Interface edits in a minibinder against a Caprin homolog

The target was a Caprin homolog from Endopterygota, possibly a single domain of the protein.

Target sequence: MPSAANAKSEKPASSEASDNSPIRQIMTIIEHKIRNLEKRKSKLTSYRDLQKAGKELNSDQKVAVAKYDEVAQTLEFARDMSKQVATIATAAEREAKKQAKKVYFHLIQNLCLTYTLSTNR

Starting minibinder: NRRRLSSKKKLIITLSSLFKLILTTRALEIARSAPSSPDPKTAAEEAAKRIAMSALFAADIAKDIEDDD

Modelled complex:
């Protein structure tokens, strides 16, 4: 399968998943931020669990855990933004396909008209 | 690298358009629901906070785009 193989040398899932459109690239950035927030929240949860077990936090840990609610709110906001961006990306891709069909049809009509005119007398 | 700079410009333009659309849509939703809110002042304050959070989040993404390589 040599060059229809242009498709074979491309891994569809990885190409589609990672970086064809600017909106999809922005989604990847948001997903990285979400993962980092999840790690930070998990660490803060472990500090709260230590407090519940009666263990003393050091001063850096106390400062960090004071930000727990802020981190949790930022994470939920980021997840909501990711969902909204995904919805917009899907809608934009559908609209682009519709416009490509319209442009192609218009181009074919114009080529047919040009050919007809050039063969006129 | 000019191709890399052009790609960054496309991402920044897309990010701006994307967040403008999100904020506009949110503002319309708030305008439609404000009369039915049990506390319109609190609803307006929460909407303002969400707009501010959106702007900060978009700025953080823009910083990551500019810092890429």

All structures and outcomes described here are computational predictions of the interface, and none was checked by experiment.

The first step, L15E/R50Q/F57Y, was predicted to be strongly deleterious relative to the starting design. In that design, Leu15 on binder helix 1 lay against target Ile26, and Arg50 on helix 2 formed a salt bridge with target Asp80. Binder Phe57, also on helix 2, sat among target Ile30, Lys33, Phe77, Ala78 and Met81. The variant could not be placed reliably, so its contacts were unknown. Putting a carboxylate and a hydroxyl into mostly nonpolar surroundings may have been costly, since both give up water on burial.

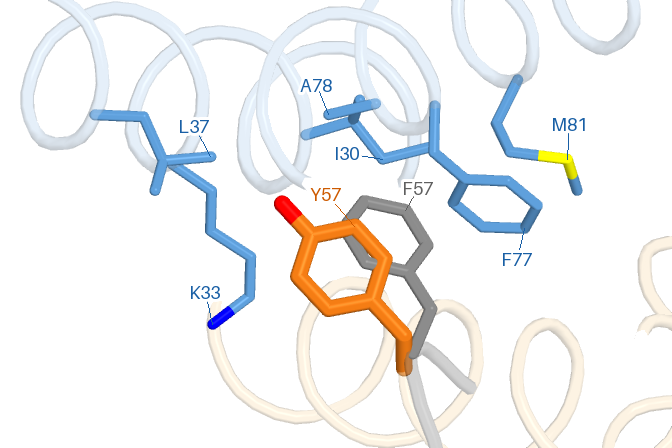
F57Y laid onto the earlier pose near target Ile30, Phe77 and Met81, with the old side chain gray, the new one orange and target residues blue. In every panel, a dashed line is a polar contact in that particular model; the text goes by what most predictions agree on, which may be fewer bonds.

I22M/I65Y came next and was also predicted to be strongly deleterious. Binder Ile22 had touched target Met81, Gln84 and Ile88, while binder Ile65 had covered target Ile29. No dependable pose emerged. Both replacements were largely nonpolar, so shape may have mattered: methionine is more flexible than isoleucine, and tyrosine is much bulkier.

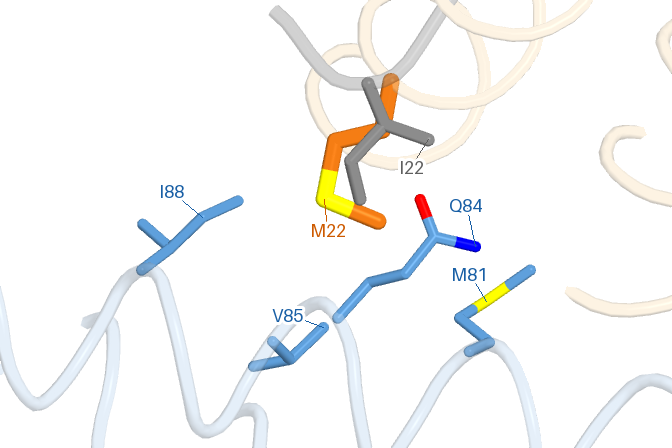
I22M beside target Met81, Gln84, Val85 and Ile88.

For F57R/I61L, the prediction was again strongly deleterious. Binder Ile61, a helical turn beyond Phe57, had rested against target Ile29, Ile30 and Lys33, and the variant's placement was uncertain. An arginine in the phenylalanine's hydrophobic site, close to the positive charge of target Lys33, was the likelier problem, although the leucine could have contributed.

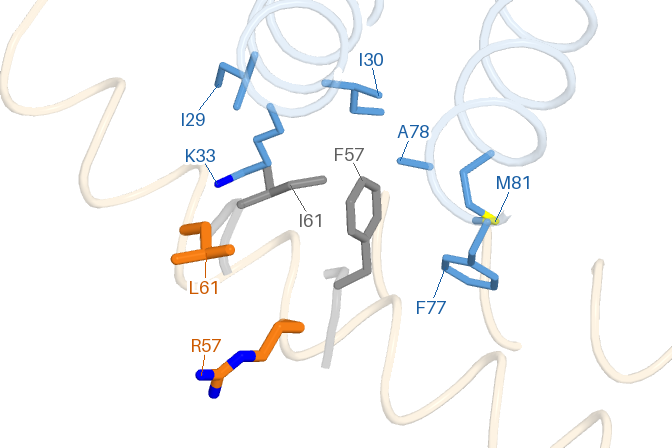
F57R and I61L laid onto the earlier pose, with target Ile29, Ile30, Lys33, Phe77 and Met81.

The step K10R/R26N/E66L was predicted to be beneficial and became the working design. Binder position 10 only grazed target Pro22, whether as lysine or arginine. Binder Asn26 came just within reach of target Gln84, where Arg26 had made no lasting contact, and position 66 stayed clear of the target in both forms. These marginal contacts did not explain the gain.

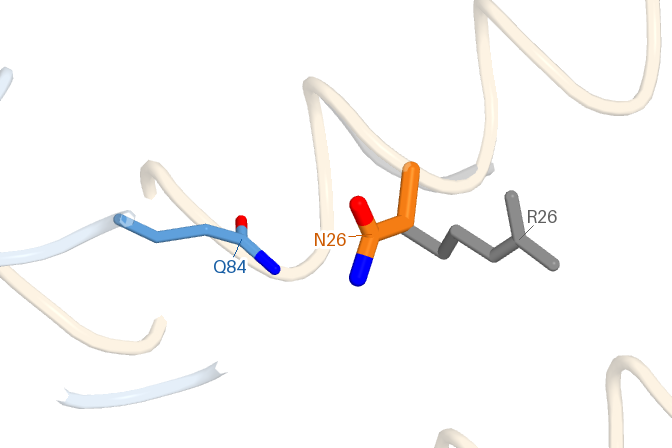
R26N next to target Gln84.

Applied to that design, F57T/I61F was predicted to be strongly deleterious. Binder Phe61 took over the old Phe57 site among target Ile30, Phe77, Ala78 and Met81, but left target Ile29. Binder Thr57 touched target Phe77 and hydrogen-bonded to target Gln73, and the pose shifted. Binder Phe19 and Ala58 now reached target Phe77, and binder Asn26 bonded to target Gln84. However, binder Ile22 lost target Ile88, and binder Arg50 lost both target Phe77 and its salt bridge to Asp80. Filling the site from the next helical turn apparently pulled the rest of the interface out of register.

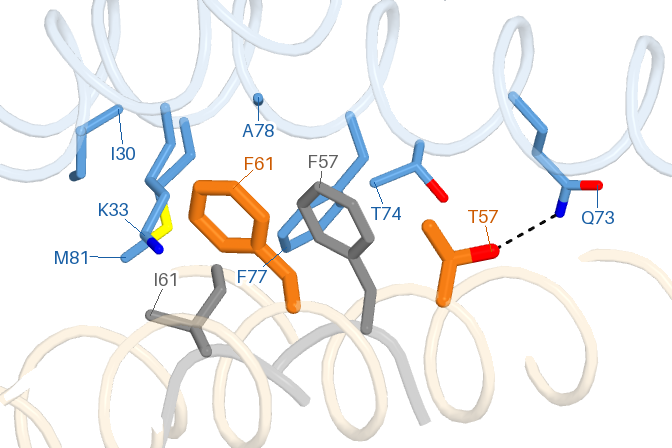
I61F and F57T with the old binder laid onto the new pose, near target Ile30, Gln73, Phe77 and Met81.

A strongly deleterious effect was predicted for T14D/L18F/M53Y. In the working design, binder Thr14 met target Pro22, Ile23 and Ile26, binder Leu18 lay between target Ile26, Val85 and Ile88, and binder Met53 leaned on target Phe77. The variant had no trustworthy pose. A charge against nonpolar residues or crowding by either new ring could have been responsible.

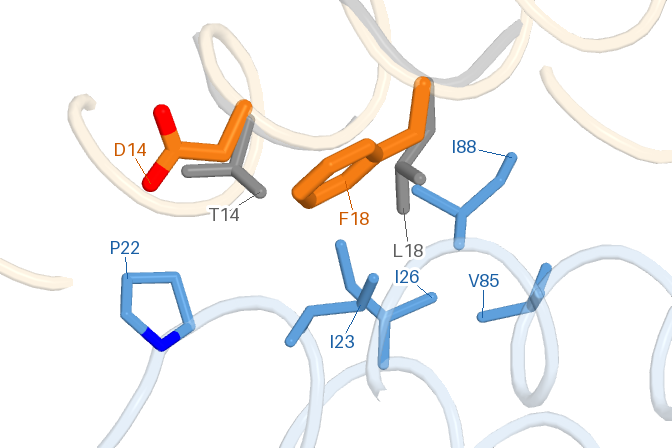
L18F and T14D among target Pro22, Ile23, Ile26, Val85 and Ile88.

L11E/D64N was likewise predicted to be strongly deleterious. Binder Leu11 had covered target Pro22 and Gln25, and binder Asp64 had been salt-bridged to target Lys33. With no reliable placement, the cause remained open. Glutamate would be a poor cover for a proline ring, and asparagine would give up the charge pairing, though it could still accept a hydrogen bond.

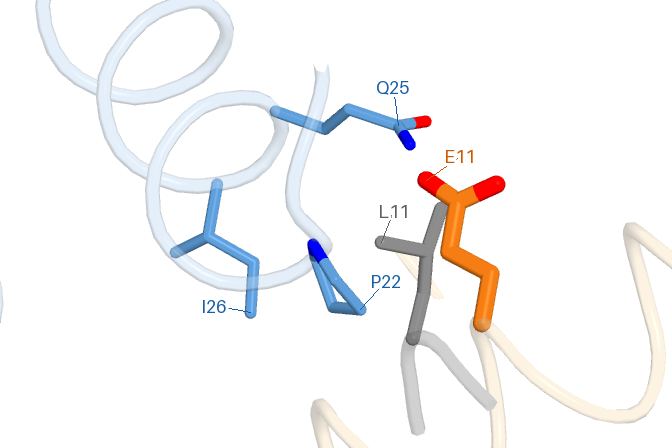
L11E laid onto the earlier pose beside target Pro22, Gln25 and Ile26.

The pair F57L/I61V was predicted to be strongly deleterious. Binder Leu57 kept target Phe77 and Met81 but fell short of Ile30 and Ala78. Binder Val61 kept target Ile29 and Lys33, and it too lost Ile30. New contacts from binder Leu18 to target Ile23 and from binder Asp64 to target Ile29 did not compensate. Shrinking both side chains together probably left a gap over target Ile30.

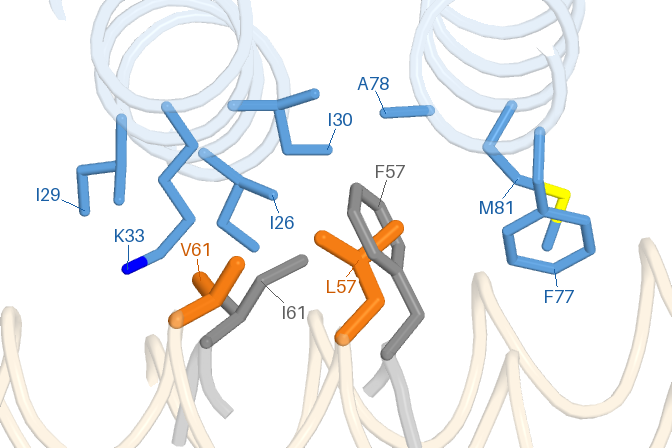
F57L and I61V facing target Ile29, Ile30, Lys33, Phe77 and Met81.

R50F/M53R/F57L was predicted to be neutral, and the working design was kept. Binder Phe50 gave up the salt bridge to target Asp80, held on to target Phe77 and added Met81. Binder Arg53 stayed against target Phe77 and hydrogen-bonded to Gln73, while Leu57 again lost target Ile30 and Ala78. Elsewhere, binder Asn26 bonded to target Gln84, binder Ile61 reached target Ile26, and binder Phe19 lost target Met81. Leucine at 57 was thus tolerated here with Ile61 intact, which suggested that the valine, alone or with the leucine, had caused the previous loss.

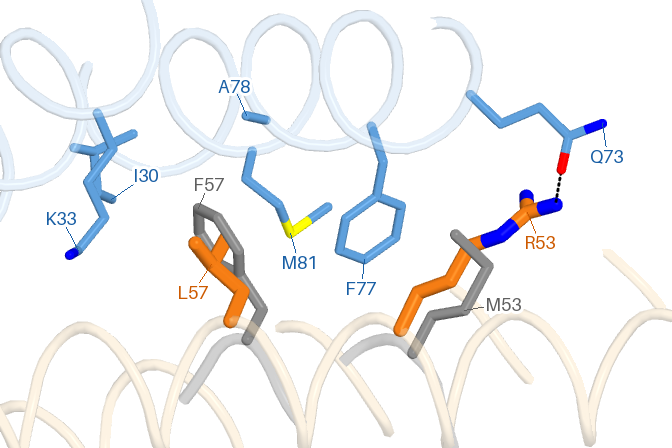
F57L and M53R with target Ile30, Gln73, Phe77 and Met81.

The prediction for R50F/D64T was beneficial, and both edits joined the working design. Binder Phe50 again traded the target Asp80 salt bridge for a position against target Phe77 and Met81. Binder Thr64 replaced the salt bridge to target Lys33 with a hydrogen bond and added contact with target Ile29, as suits a side chain bearing both a hydroxyl and a methyl group. Binder Asn26 also bonded to target Gln84. Exposed salt bridges often contribute little, so extra nonpolar coverage plausibly outweighed them, though neither edit was tested alone.

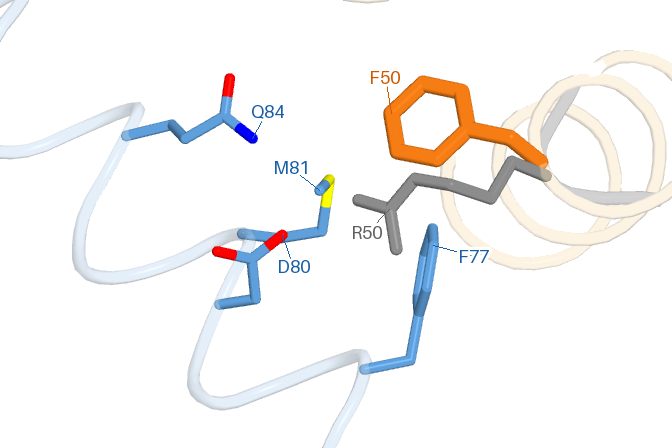
R50F near target Phe77, Asp80, Met81 and Gln84.

Against this updated design, M53R/S54A/F57L was predicted to be neutral and was not adopted. Binder Met53 had touched target Gln73 and Phe77, and Arg53 kept the ring contact while hydrogen-bonding to the glutamine. Binder Ala54 sat more closely against target Phe77 than the serine had. Binder Leu57 lost target Ile30 and Ala78, and binder Phe19 lost target Met81. These changes were either minor or offset one another.

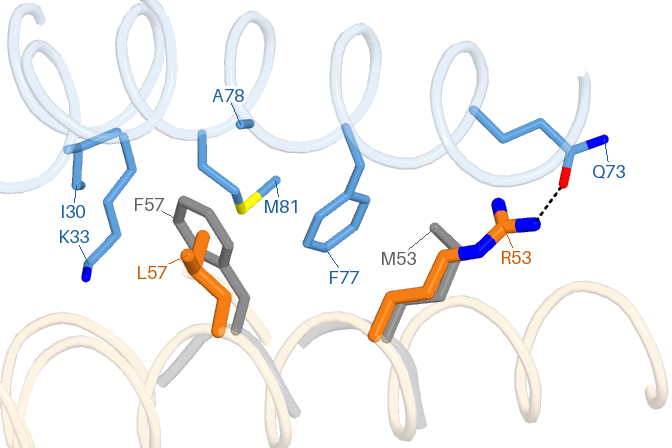
F57L and M53R beside target Ile30, Gln73, Phe77 and Ala78.

S54A/F57L, with Met53 left in place, was predicted to be neutral as well. Binder Ala54 again met target Phe77, and Leu57 and Phe19 lost the same contacts as before. The matching outcome suggested that the Arg53 hydrogen bond had added little.

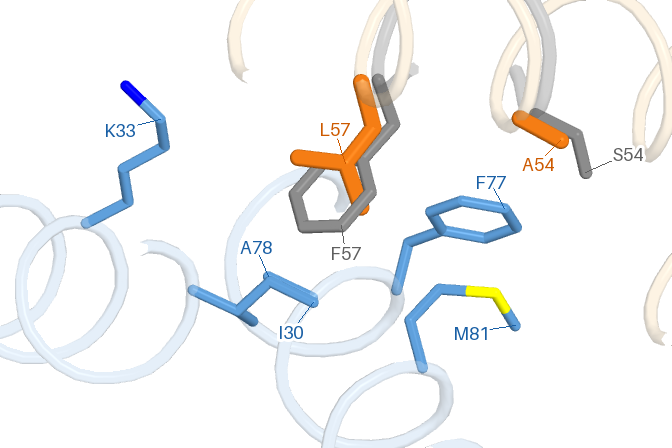
F57L and S54A with target Ile30, Phe77, Ala78 and Met81.

A neutral effect was also predicted for A52R/M53R/L56E. Binder positions 52 and 56, on helix 2, had no persistent contact with the target before or after, which probably explained why they accepted charges. Binder Arg53 still lay along target Phe77 and this time bonded to the backbone of target Gln73.

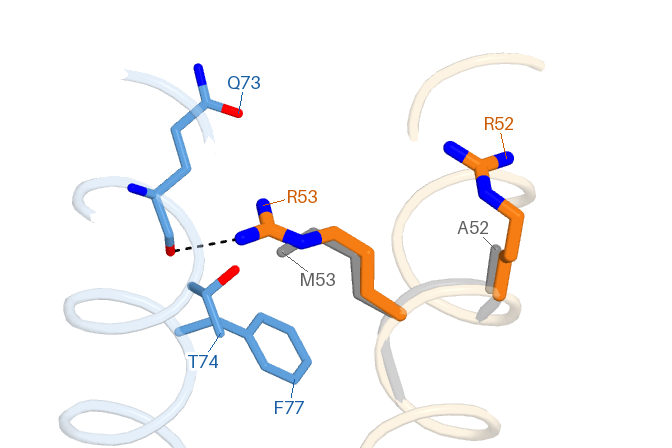
M53R and A52R near target Gln73, Thr74 and Phe77.

K9A/I30T was predicted to be neutral. Neither of these binder helix 1 positions engaged the target in either form. Binder Asn26 lost its hydrogen bond to target Gln84 and binder Ile61 its contact with target Lys33, so those interactions appeared dispensable.

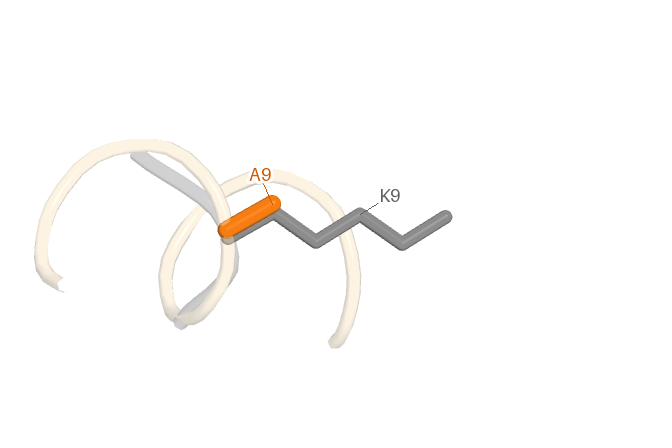
K9A, with no target residue close enough to be drawn.

The edits L23G/T42K/S54A were together predicted to be neutral. Binder positions 23 and 42 remained out of contact with the target, and position 54 only brushed target Phe77 as either serine or alanine. Glycine tends to weaken a helix, but no net cost showed here.

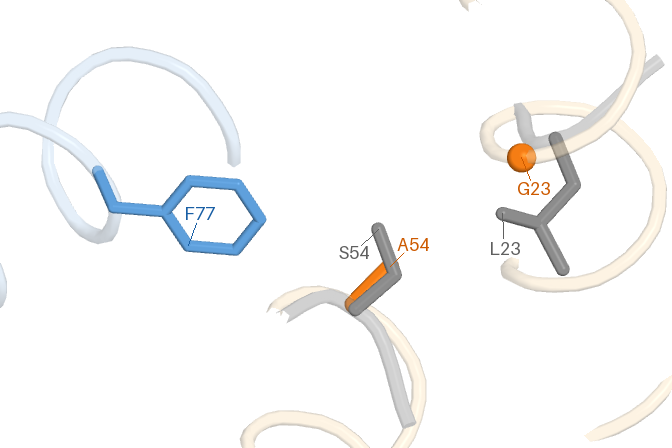
S54A and L23G, shown with target Phe77.

For M53R/S54A/L56E, the predicted effect was neutral too. Binder Arg53 kept target Phe77 but bonded to target Thr74 instead of touching Gln73. Binder Ala54 skimmed target Phe77, Glu56 stayed off the interface, and Ile61 lost target Lys33. The arginine's changing partners suggested a mobile tip with no strongly preferred bond.

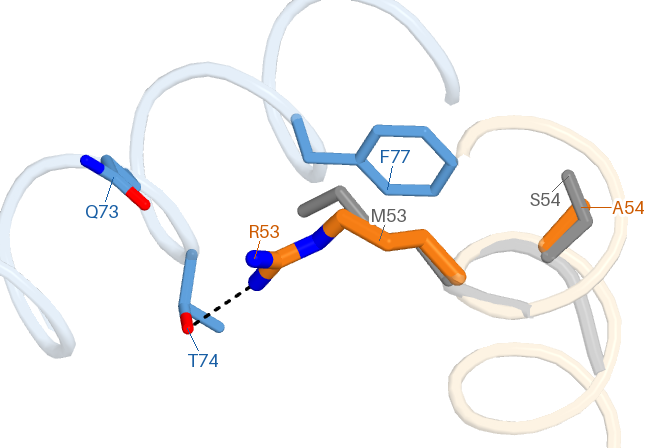
M53R and S54A next to target Gln73, Thr74 and Phe77.

L11M/L18E was predicted to be strongly deleterious. Binder Met11 preserved the leucine's contacts with target Pro22 and Gln25. Binder Glu18, however, abandoned target Ile26, Val85 and Ile88 and touched only Ile23. That pointed to position 18 as the probable cause, since a carboxylate is poorly suited to a site lined by aliphatic side chains.

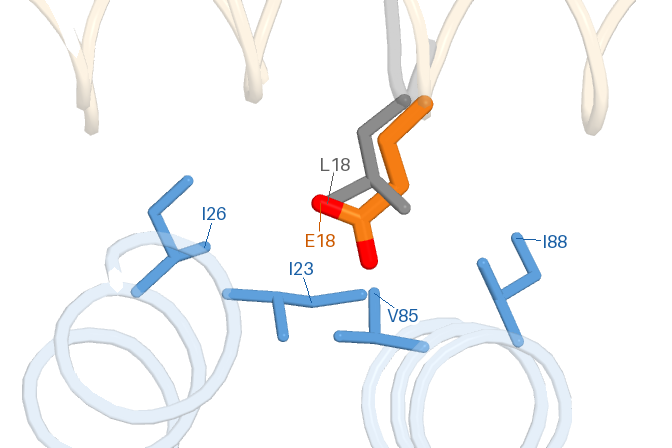
L18E among target Ile23, Ile26, Val85 and Ile88.

The best design overall carried K10R/R26N/E66L and R50F/D64T. It was predicted to improve on the starting minibinder, and its interface was modelled with confidence.

Final sequence: NRRRLSSKKRLIITLSSLFKLILTTNALEIARSAPSSPDPKTAAEEAAKFIAMSALFAADIAKTILDDD

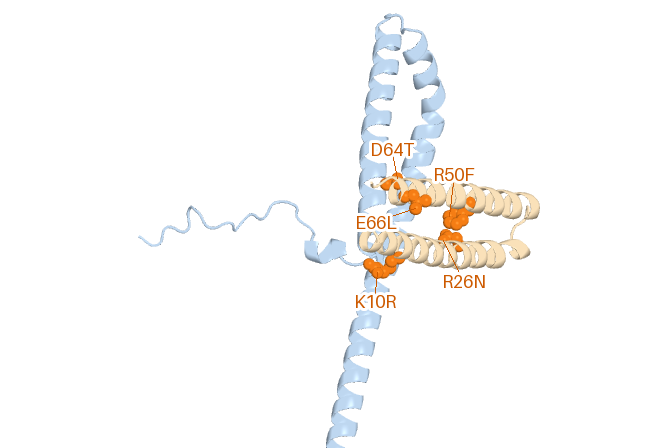
The whole final complex, with the target pale blue, the binder pale orange and side chains that differ from the start as orange spheres.

Overall, the predictions favored close nonpolar coverage of the target's helical surface, from Pro22 to Ile30 and from Phe77 to Ile88. On binder helix 1, that meant leucines at 11, 15 and 18, threonine at 14 and isoleucine at 22, supported by Phe19 and Leu21. On helix 2, it meant Phe57 and Ile61 over target Ile30, Phe50 against target Phe77 and Met81, and Ile65 on target Ile29. Leucine could stand in at 57 in variants that kept Ile61, and either methionine or arginine served at 53. Polar groups suited the rim, where binder Asp60 and Thr64 engaged target Lys33 and binder Asn26 met target Gln84.

The predictions disfavored variants with acidic residues at binder positions 11, 14, 15 or 18, with arginine, threonine or tyrosine at 57, or with the isoleucines at 22, 61 or 65 replaced. Because edits always came in groups, these are cautions about combinations more than verdicts on single residues. Changes away from the interface were generally tolerated, and the starting salt bridges from binder positions 50 and 64 could be given up for more nonpolar contact.